The target is a bacterial dipeptidylpeptidase IV N-terminal domain-containing protein, with the sequence: MGISDKNEIIYLAYDSVVEYESVDYTVIARSNISNPVLSYLLYDLDCKGAKKYLWYDKKEHKIALMDMKKDASSFDPASYRLILNDNFHRQSEKKEGVPLLYQAAYDIFVSADGNSIAVRESLNGNKTLYEGVFVKPSRLNIYPYLS

The starting design is a 94-residue minibinder: GVVVDIDIEKFKDEIEEALKFLERLKELLPDVEDIEISRVFEDEDGERYIVFRLRDRGTGKFKELAVALNGDKESFKYMAEFVLDFLREIIRER

Predicted starting complex, target first:
Amino acid sequence: MGISDKNEIIYLAYDSVVEYESVDYTVIARSNISNPVLSYLLYDLDCKGAKKYLWYDKKEHKIALMDMKKDASSFDPASYRLILNDNFHRQSEKKEGVPLLYQAAYDIFVSADGNSIAVRESLNGNKTLYEGVFVKPSRLNIYPYLS
Amino acid sequence: GVVVDIDIEKFKDEIEEALKFLERLKELLPDVEDIEISRVFEDEDGERYIVFRLRDRGTGKFKELAVALNGDKESFKYMAEFVLDFLREIIRER
């Protein structure tokens, strides 16, 4: 079983569960990363304190599951092809707290075999790196939180 | 509106840009009352934010939004339309 309707990933509420390879992750935050042409979603996922990030490309309908590194200095871009470099506005919301808005530069890289993705956010000289793999929609199971 | 708990000397240039931005917000959001700078803060990564506090005229409830300063006054101007769109969504949607 898996997701067959792209709307299943666009409207994930906090506390929804995303299951991948028998691991259950809870949705704890949502970011919309957009400019006039492109829009991405990034969900912060939690499993027993371990963080994962679910990336959704609204234009290409691609899904990735990624890890985050605050220090991107170990990133080797030679293993990747740069697909996109552009500025985006990011709206980040957690279940509790004040929404954050900022603009940052984004680099999106894809490996030569097409299976891996890296997303690098640059804000005021600080770089955050997300690295992971594309996942097939059929391999994700979504259990929405319904109030 | 009055800003509370601001370190004016530390954020002087950012506050001046935010006051110009606030005047523009008041002009463009007639359905919102009491738009003010609530506070200015710096997170553990050194990123600086201005928190705007606004009241929805229809419901009377307050909402807050933290906008990154980026340390570049041109960046703040560039964000104006994006912030307006977000504030309109907050007011309209709840």

The site centres on target strand residues His89 to Gln91 and Leu100 to Gln103, with Val98, Pro99, Leu123, Asn124 and Asn126 nearby. The binder's third strand pairs with the target backbone at Pro99 and Leu101, flanked by its second strand and second helix. All structures and effects on binding described here are a model's estimates, not measurements. Each round edits the template, the best binder so far.

## Round 1: position 49

Tyr49Trp is predicted to improve binding. On the binder's second strand, tyrosine rests against target Leu100, while tryptophan also reaches target Tyr102. The larger ring probably covers more of this hydrophobic patch. Trp49 enters the template.

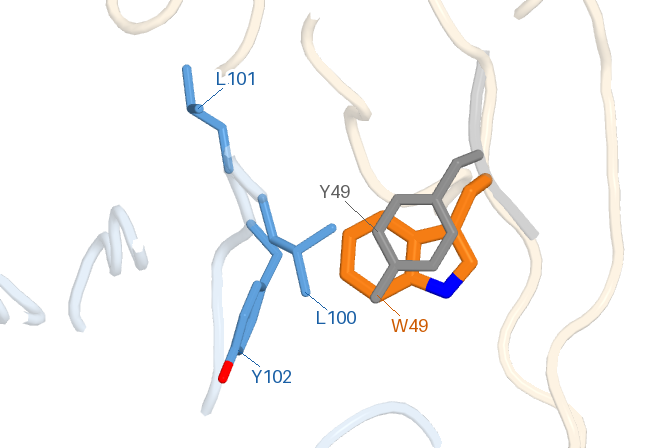
Tyr49Trp beside target Leu100, Leu101 and Tyr102, with the old side chain in gray, the new one in orange and target residues in blue. In every panel, a dashed line is a polar contact in that particular model; the description keeps to bonds found in a majority of the models.

## Round 2: positions 47 and 65

Glu47Arg + Leu65Arg gives a predicted loss. In the template, Glu47 on the second strand touches target Leu123 and hydrogen-bonds to Asn124 and Asn126, while Leu65 on the third lies against target Leu101. The edited binder cannot be placed reliably. A charge replacing the leucine contact is a plausible cause, though either arginine could be responsible.

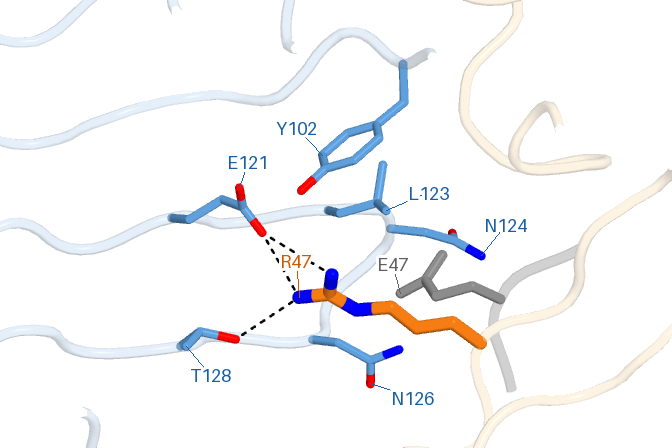
Glu47Arg with target Tyr102, Leu123, Asn124 and Asn126.

## Round 3: positions 66 and 68

Ala66Ser + Ala68Glu brings a large predicted loss. These third-strand alanines make the backbone hydrogen bonds to target Pro99 and Leu101, and Ala68 also touches target Tyr102. The new binding arrangement is uncertain. Polar side chains may be costly to bury where the strands meet.

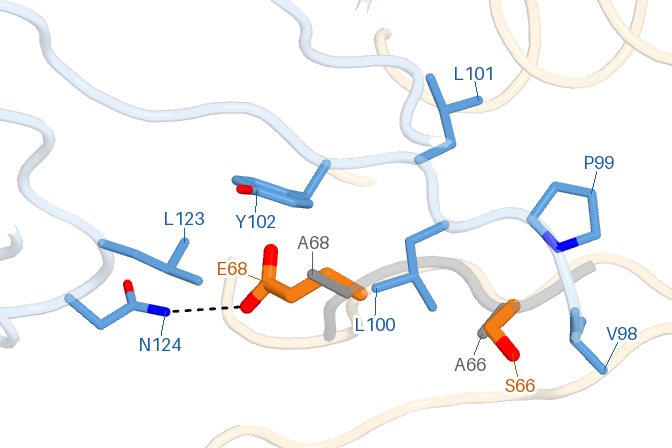
Ala66Ser + Ala68Glu along target Val98 to Tyr102.

## Round 4: position 67

Val67Gln is a poorer predicted binder. Val67, also on the third strand, only grazes target Leu101, yet with glutamine the model finds no dependable complex. So marginal a contact explains little; valine may instead help hold the binder's strand in shape.

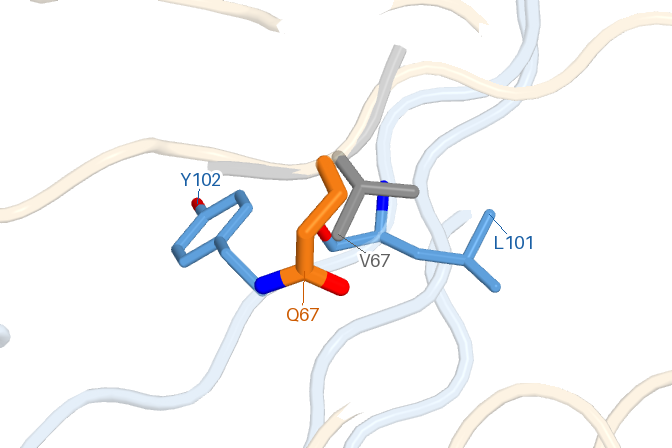
Val67Gln near target Leu101 and Tyr102.

## Round 5: positions 64 and 66

Glu64Ile + Ala66Ser is predicted to impair binding severely. In the template, Glu64 lies against target Val98, just ahead of the strand pairing at Ala66. The variant's position on the target is unresolved. Ser66 has now appeared in two large predicted losses, which casts suspicion on it without clearing its companions.

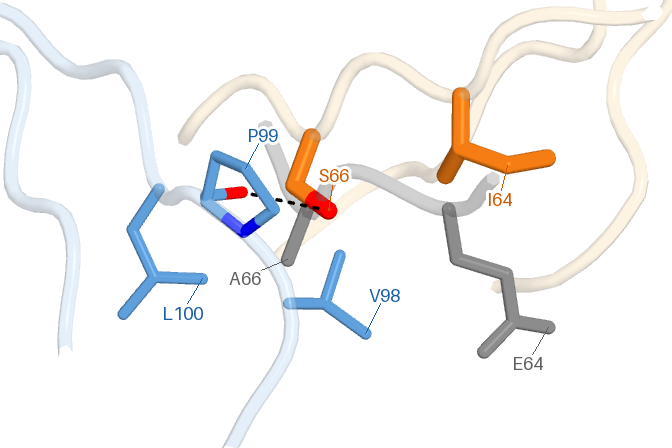
Glu64Ile + Ala66Ser beside target Val98, Pro99 and Leu100.

## Round 6: positions 45 and 47

Asp45Glu + Glu47Val leaves predicted binding about the same. At loop position 45, glutamate preserves the salt bridge to target Lys70. Val47 still touches target Leu123 but cannot make the side-chain hydrogen bonds to Asn124 and Asn126, while the backbone of binder Gly46 gains one to Asn124. The bonds from Glu47 thus appear replaceable. The template stays as it is.

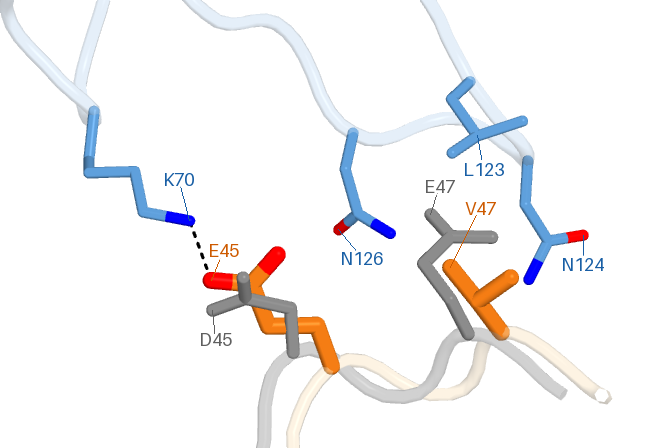
Asp45Glu + Glu47Val with target Lys70, Leu123, Asn124 and Asn126.

## Round 7: positions 66 and 68

With Ala66Val + Ala68Ile, the predicted loss is large. The template's backbone pairing with target Pro99 and Leu101 gives way to an uncertain placement. Both replacements are hydrophobic, so polarity cannot be the only hazard here. Both branch close to the backbone, and either might crowd the paired strands.

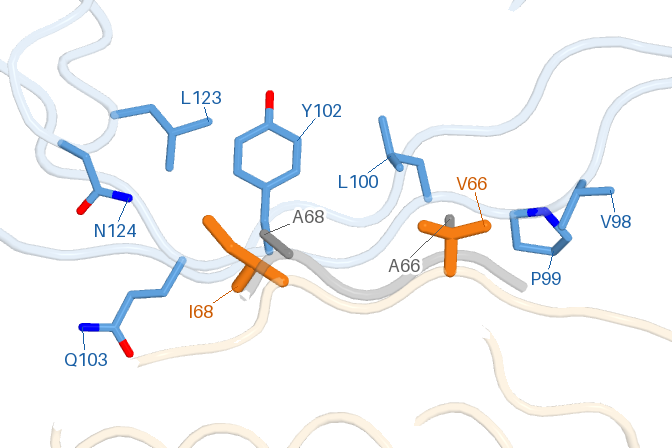
Ala66Val + Ala68Ile facing target Pro99, Leu100, Tyr102 and Leu123.

## Round 8: positions 3 and 68

Val3Arg + Ala68Leu yields a predicted gain. Loop position 3 makes no lasting target contact with either residue. Leu68 keeps the backbone bond to target Leu101 and the contact with Tyr102, and extends to Leu123. Filling the space between these side chains is the likelier source of the gain, although the edits are not tested apart. Both join the template.

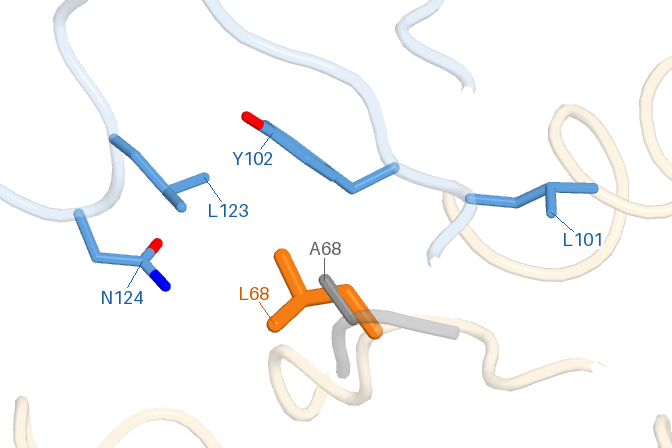
Ala68Leu among target Leu101, Tyr102, Leu123 and Asn124.

## Round 9: positions 65 and 83

Leu65Gln + Val83Ile is predicted to impair binding. Gln65 stays against target Leu101 and adds hydrogen bonds to target Gln91 and the Pro99 backbone. On the second helix, however, Ile83 loses valine's contact with Leu101, and binder Tyr78, Met79 and Phe82 let go of target Gln103, Tyr102 and His89, respectively. The new bonds apparently do not make up for a less closely seated helix.

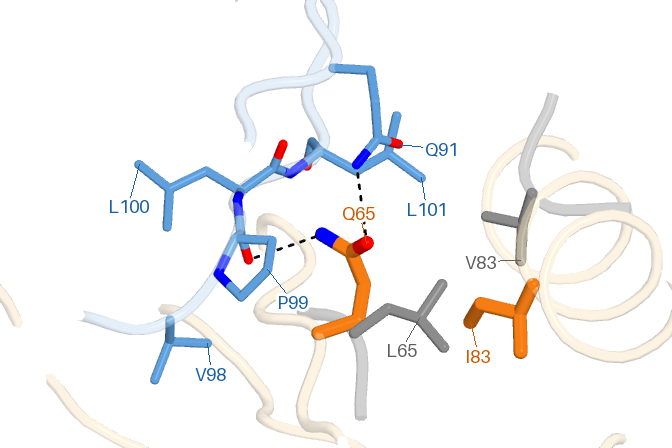
Leu65Gln + Val83Ile near target Gln91, Pro99 and Leu101.

## Round 10: position 64

Glu64Asp produces a large predicted loss. Aspartate keeps the charge and still touches target Val98, but binder Tyr78 loses target Gln103 and binder Phe86 loses target Leu101. The local contact does not explain the size of the effect. Aspartate is generally less suited to strands than glutamate, which may contribute.

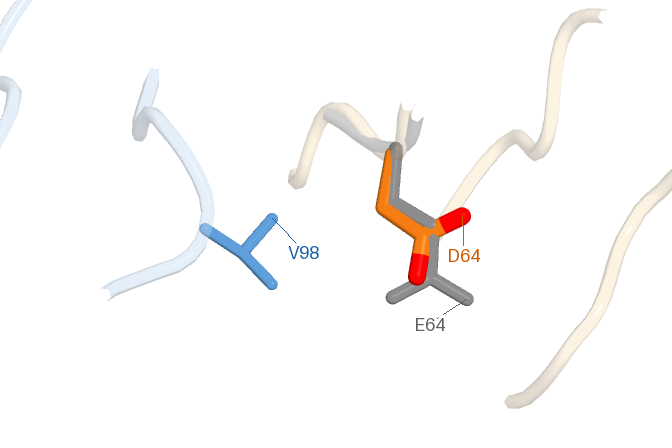
Glu64Asp beside target Val98.

## Round 11: positions 47 and 78

Glu47Asn + Tyr78Ser is a better predicted binder. Asn47 retains a hydrogen bond to target Asn124 while giving up Leu123 and Asn126. On the second helix, Tyr78 rests on target Gln103, whereas serine only brushes Gln103 and His89. These reduced contacts do not account for the gain, and neither edit can be credited alone. Both are carried forward.

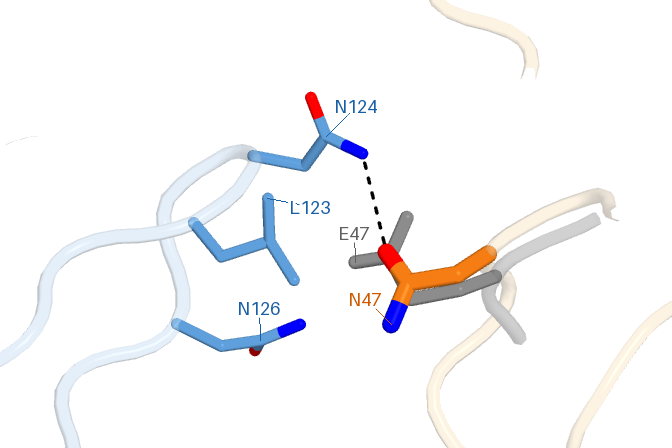
Glu47Asn with target Leu123, Asn124 and Asn126.

## Round 12: positions 23 and 64

Glu23Arg + Glu64Asp results in a predicted loss. Position 23, on the first helix, has no persistent target contact before or after, and Asp64 meets target Val98 as glutamate does. Given round 10, the aspartate is the more likely cause.

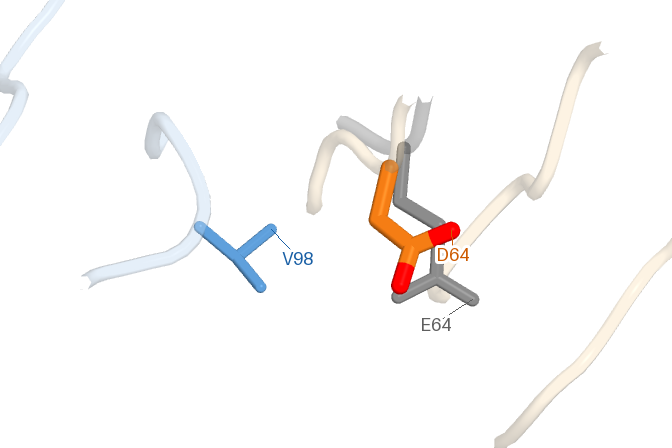
Glu64Asp next to target Val98.

## Round 13: positions 39 and 82

Arg39Tyr + Phe82Gln makes a poorer predicted binder. First-strand position 39 only skims target Val98 with either side chain. On the second helix, Phe82 spans target His89, Arg90, Gln91 and Leu101, while glutamine keeps only His89. Losing the broad aromatic surface probably accounts for the decline.

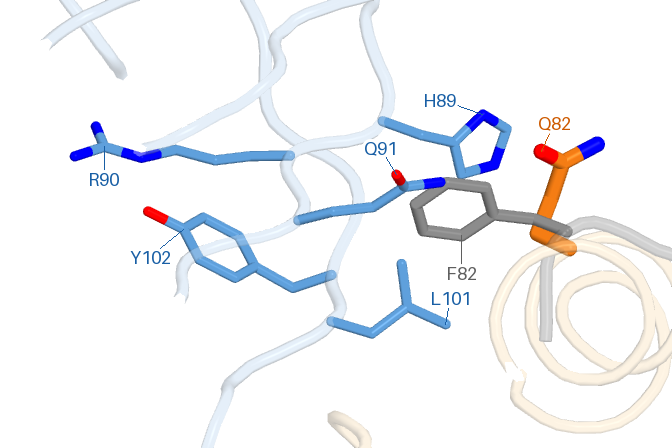
Phe82Gln against target His89, Arg90, Gln91 and Leu101.

## Round 14: position 82

Phe82His alone is predicted to impair binding. Histidine touches and hydrogen-bonds to target His89 but abandons Arg90, Gln91 and Leu101, and binder Leu65 shifts from target Leu101 to Pro99. As with glutamine, a smaller, more polar side chain seems unable to replace phenylalanine's coverage, even with a hydrogen bond added.

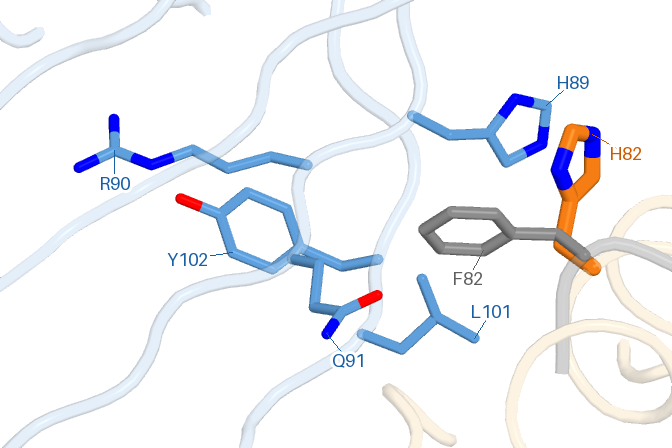
Phe82His against target His89, Arg90, Gln91 and Leu101.

## Round 15: position 9

Glu9Ser makes no appreciable difference to predicted binding. Neither side chain at this first-helix position holds a contact with the target, which is consistent with the result. The template keeps Glu9.

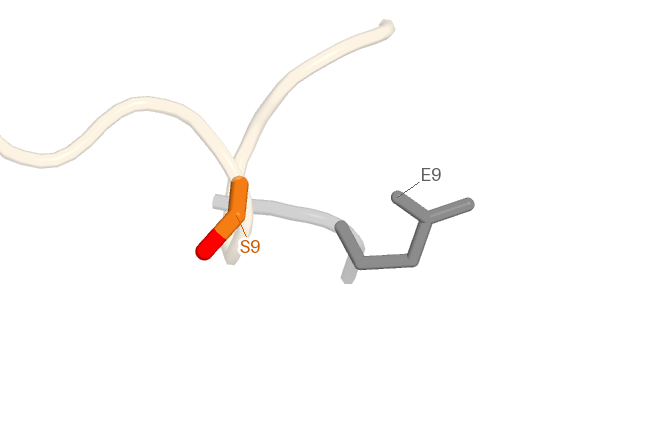
Glu9Ser, with the old binder laid onto the new pose and no target residue close enough to draw.

## Round 16: position 65

Predicted binding is essentially unchanged by Leu65Ile. Isoleucine lies against target Leu101 just as leucine does, suggesting that this spot accepts either shape of a similarly sized hydrophobic side chain. Leu65 stays.

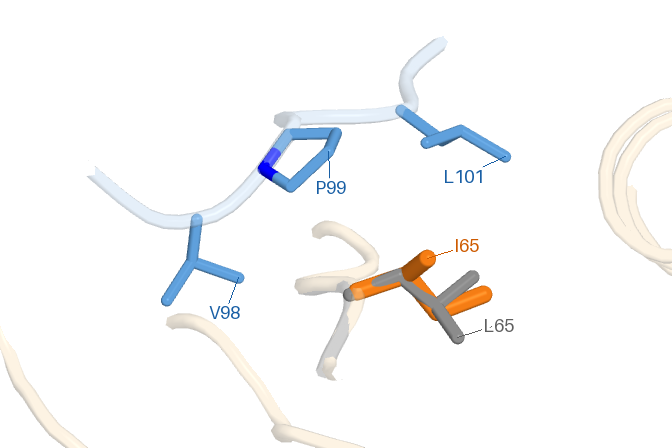
Leu65Ile near target Val98, Pro99 and Leu101.

## Round 17: position 64

Glu64Asp, now on the template carrying Asn47 and Ser78, again gives a large predicted loss. The contact with target Val98 persists, and binder Ser78 even gains a hydrogen bond to target Gln103. The helix contacts lost in round 10 are therefore unlikely to be the whole explanation, and the cause remains unclear.

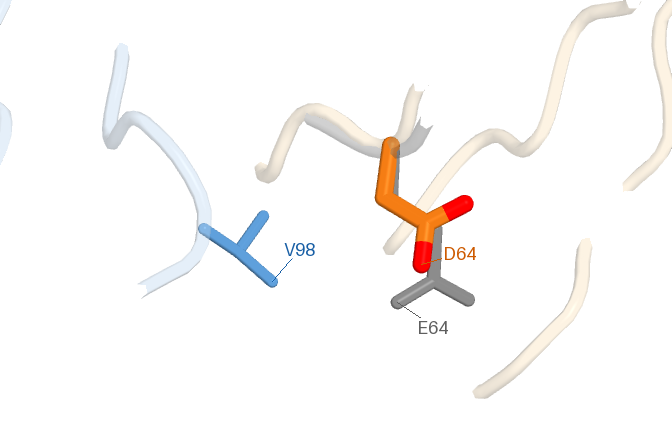
Glu64Asp alongside target Val98.

## Round 18: positions 64 and 86

Glu64Pro + Phe86Trp is a much poorer predicted binder. Pro64 still touches target Val98. On the second helix, Trp86 keeps phenylalanine's contacts with target Gln91, Pro99 and Leu101 and adds a hydrogen bond to Glu93. Proline lacks a backbone NH and may distort the third strand, making it the stronger suspect, but tryptophan is not tested alone.

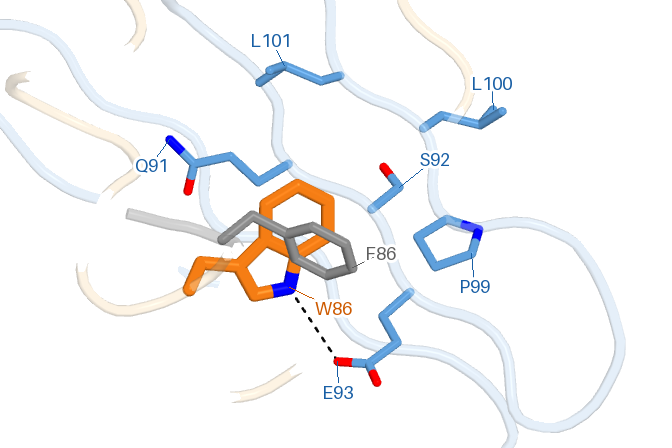
Phe86Trp with target Gln91, Glu93, Pro99 and Leu101, the old binder laid onto the new pose.

## The resulting binder

The best design is the template from round 11, carrying Val3Arg + Glu47Asn + Tyr49Trp + Ala68Leu + Tyr78Ser. It is a far better predicted binder than the start, and its interface is modelled with confidence.

Its sequence is: GVRVDIDIEKFKDEIEEALKFLERLKELLPDVEDIEISRVFEDEDGNRWIVFRLRDRGTGKFKELAVLLNGDKESFKSMAEFVLDFLREIIRER

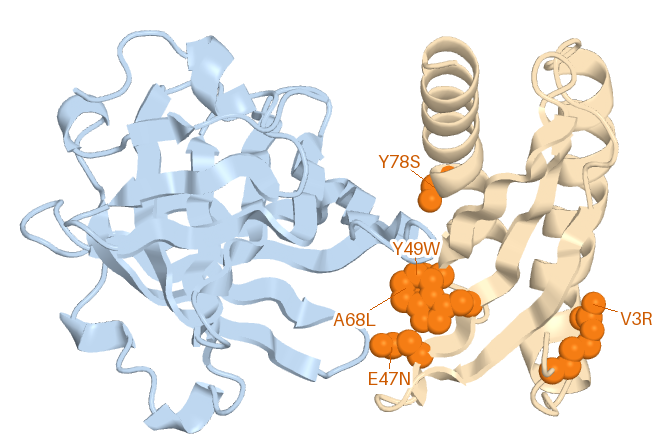
The final complex, with the target in pale blue, the binder in pale orange and side chains that differ from the start as orange spheres.

## What the target favors

The predictions favor a binder strand paired with target Pro99 and Leu101 through the backbone of positions 66 and 68, with hydrophobic cover on both sides. Alanine is the safest choice at 66: every serine or valine variant shows a large predicted loss, though always with a second edit. Leucine at 68 reaches target Tyr102 and Leu123, and tryptophan at 49 covers target Leu100 and Tyr102.

Around target Leu101, the predictions favor leucine or isoleucine at binder position 65, together with Met79, Val83 and the rings of Phe82 and Phe86 on the helix. Phe82 also spans target His89 to Gln91, and polar replacements fare worse. Binder Glu64 and Val67 are best retained despite their modest contacts, with aspartate at 64 particularly to be avoided.

The rim appears more tolerant: the best design has a neutral Asn47 bonded to target Asn124 and a small Ser78. In the centre, the predictions argue against trading hydrophobic contact for new hydrogen bonds, or introducing charge or proline into the pairing strand.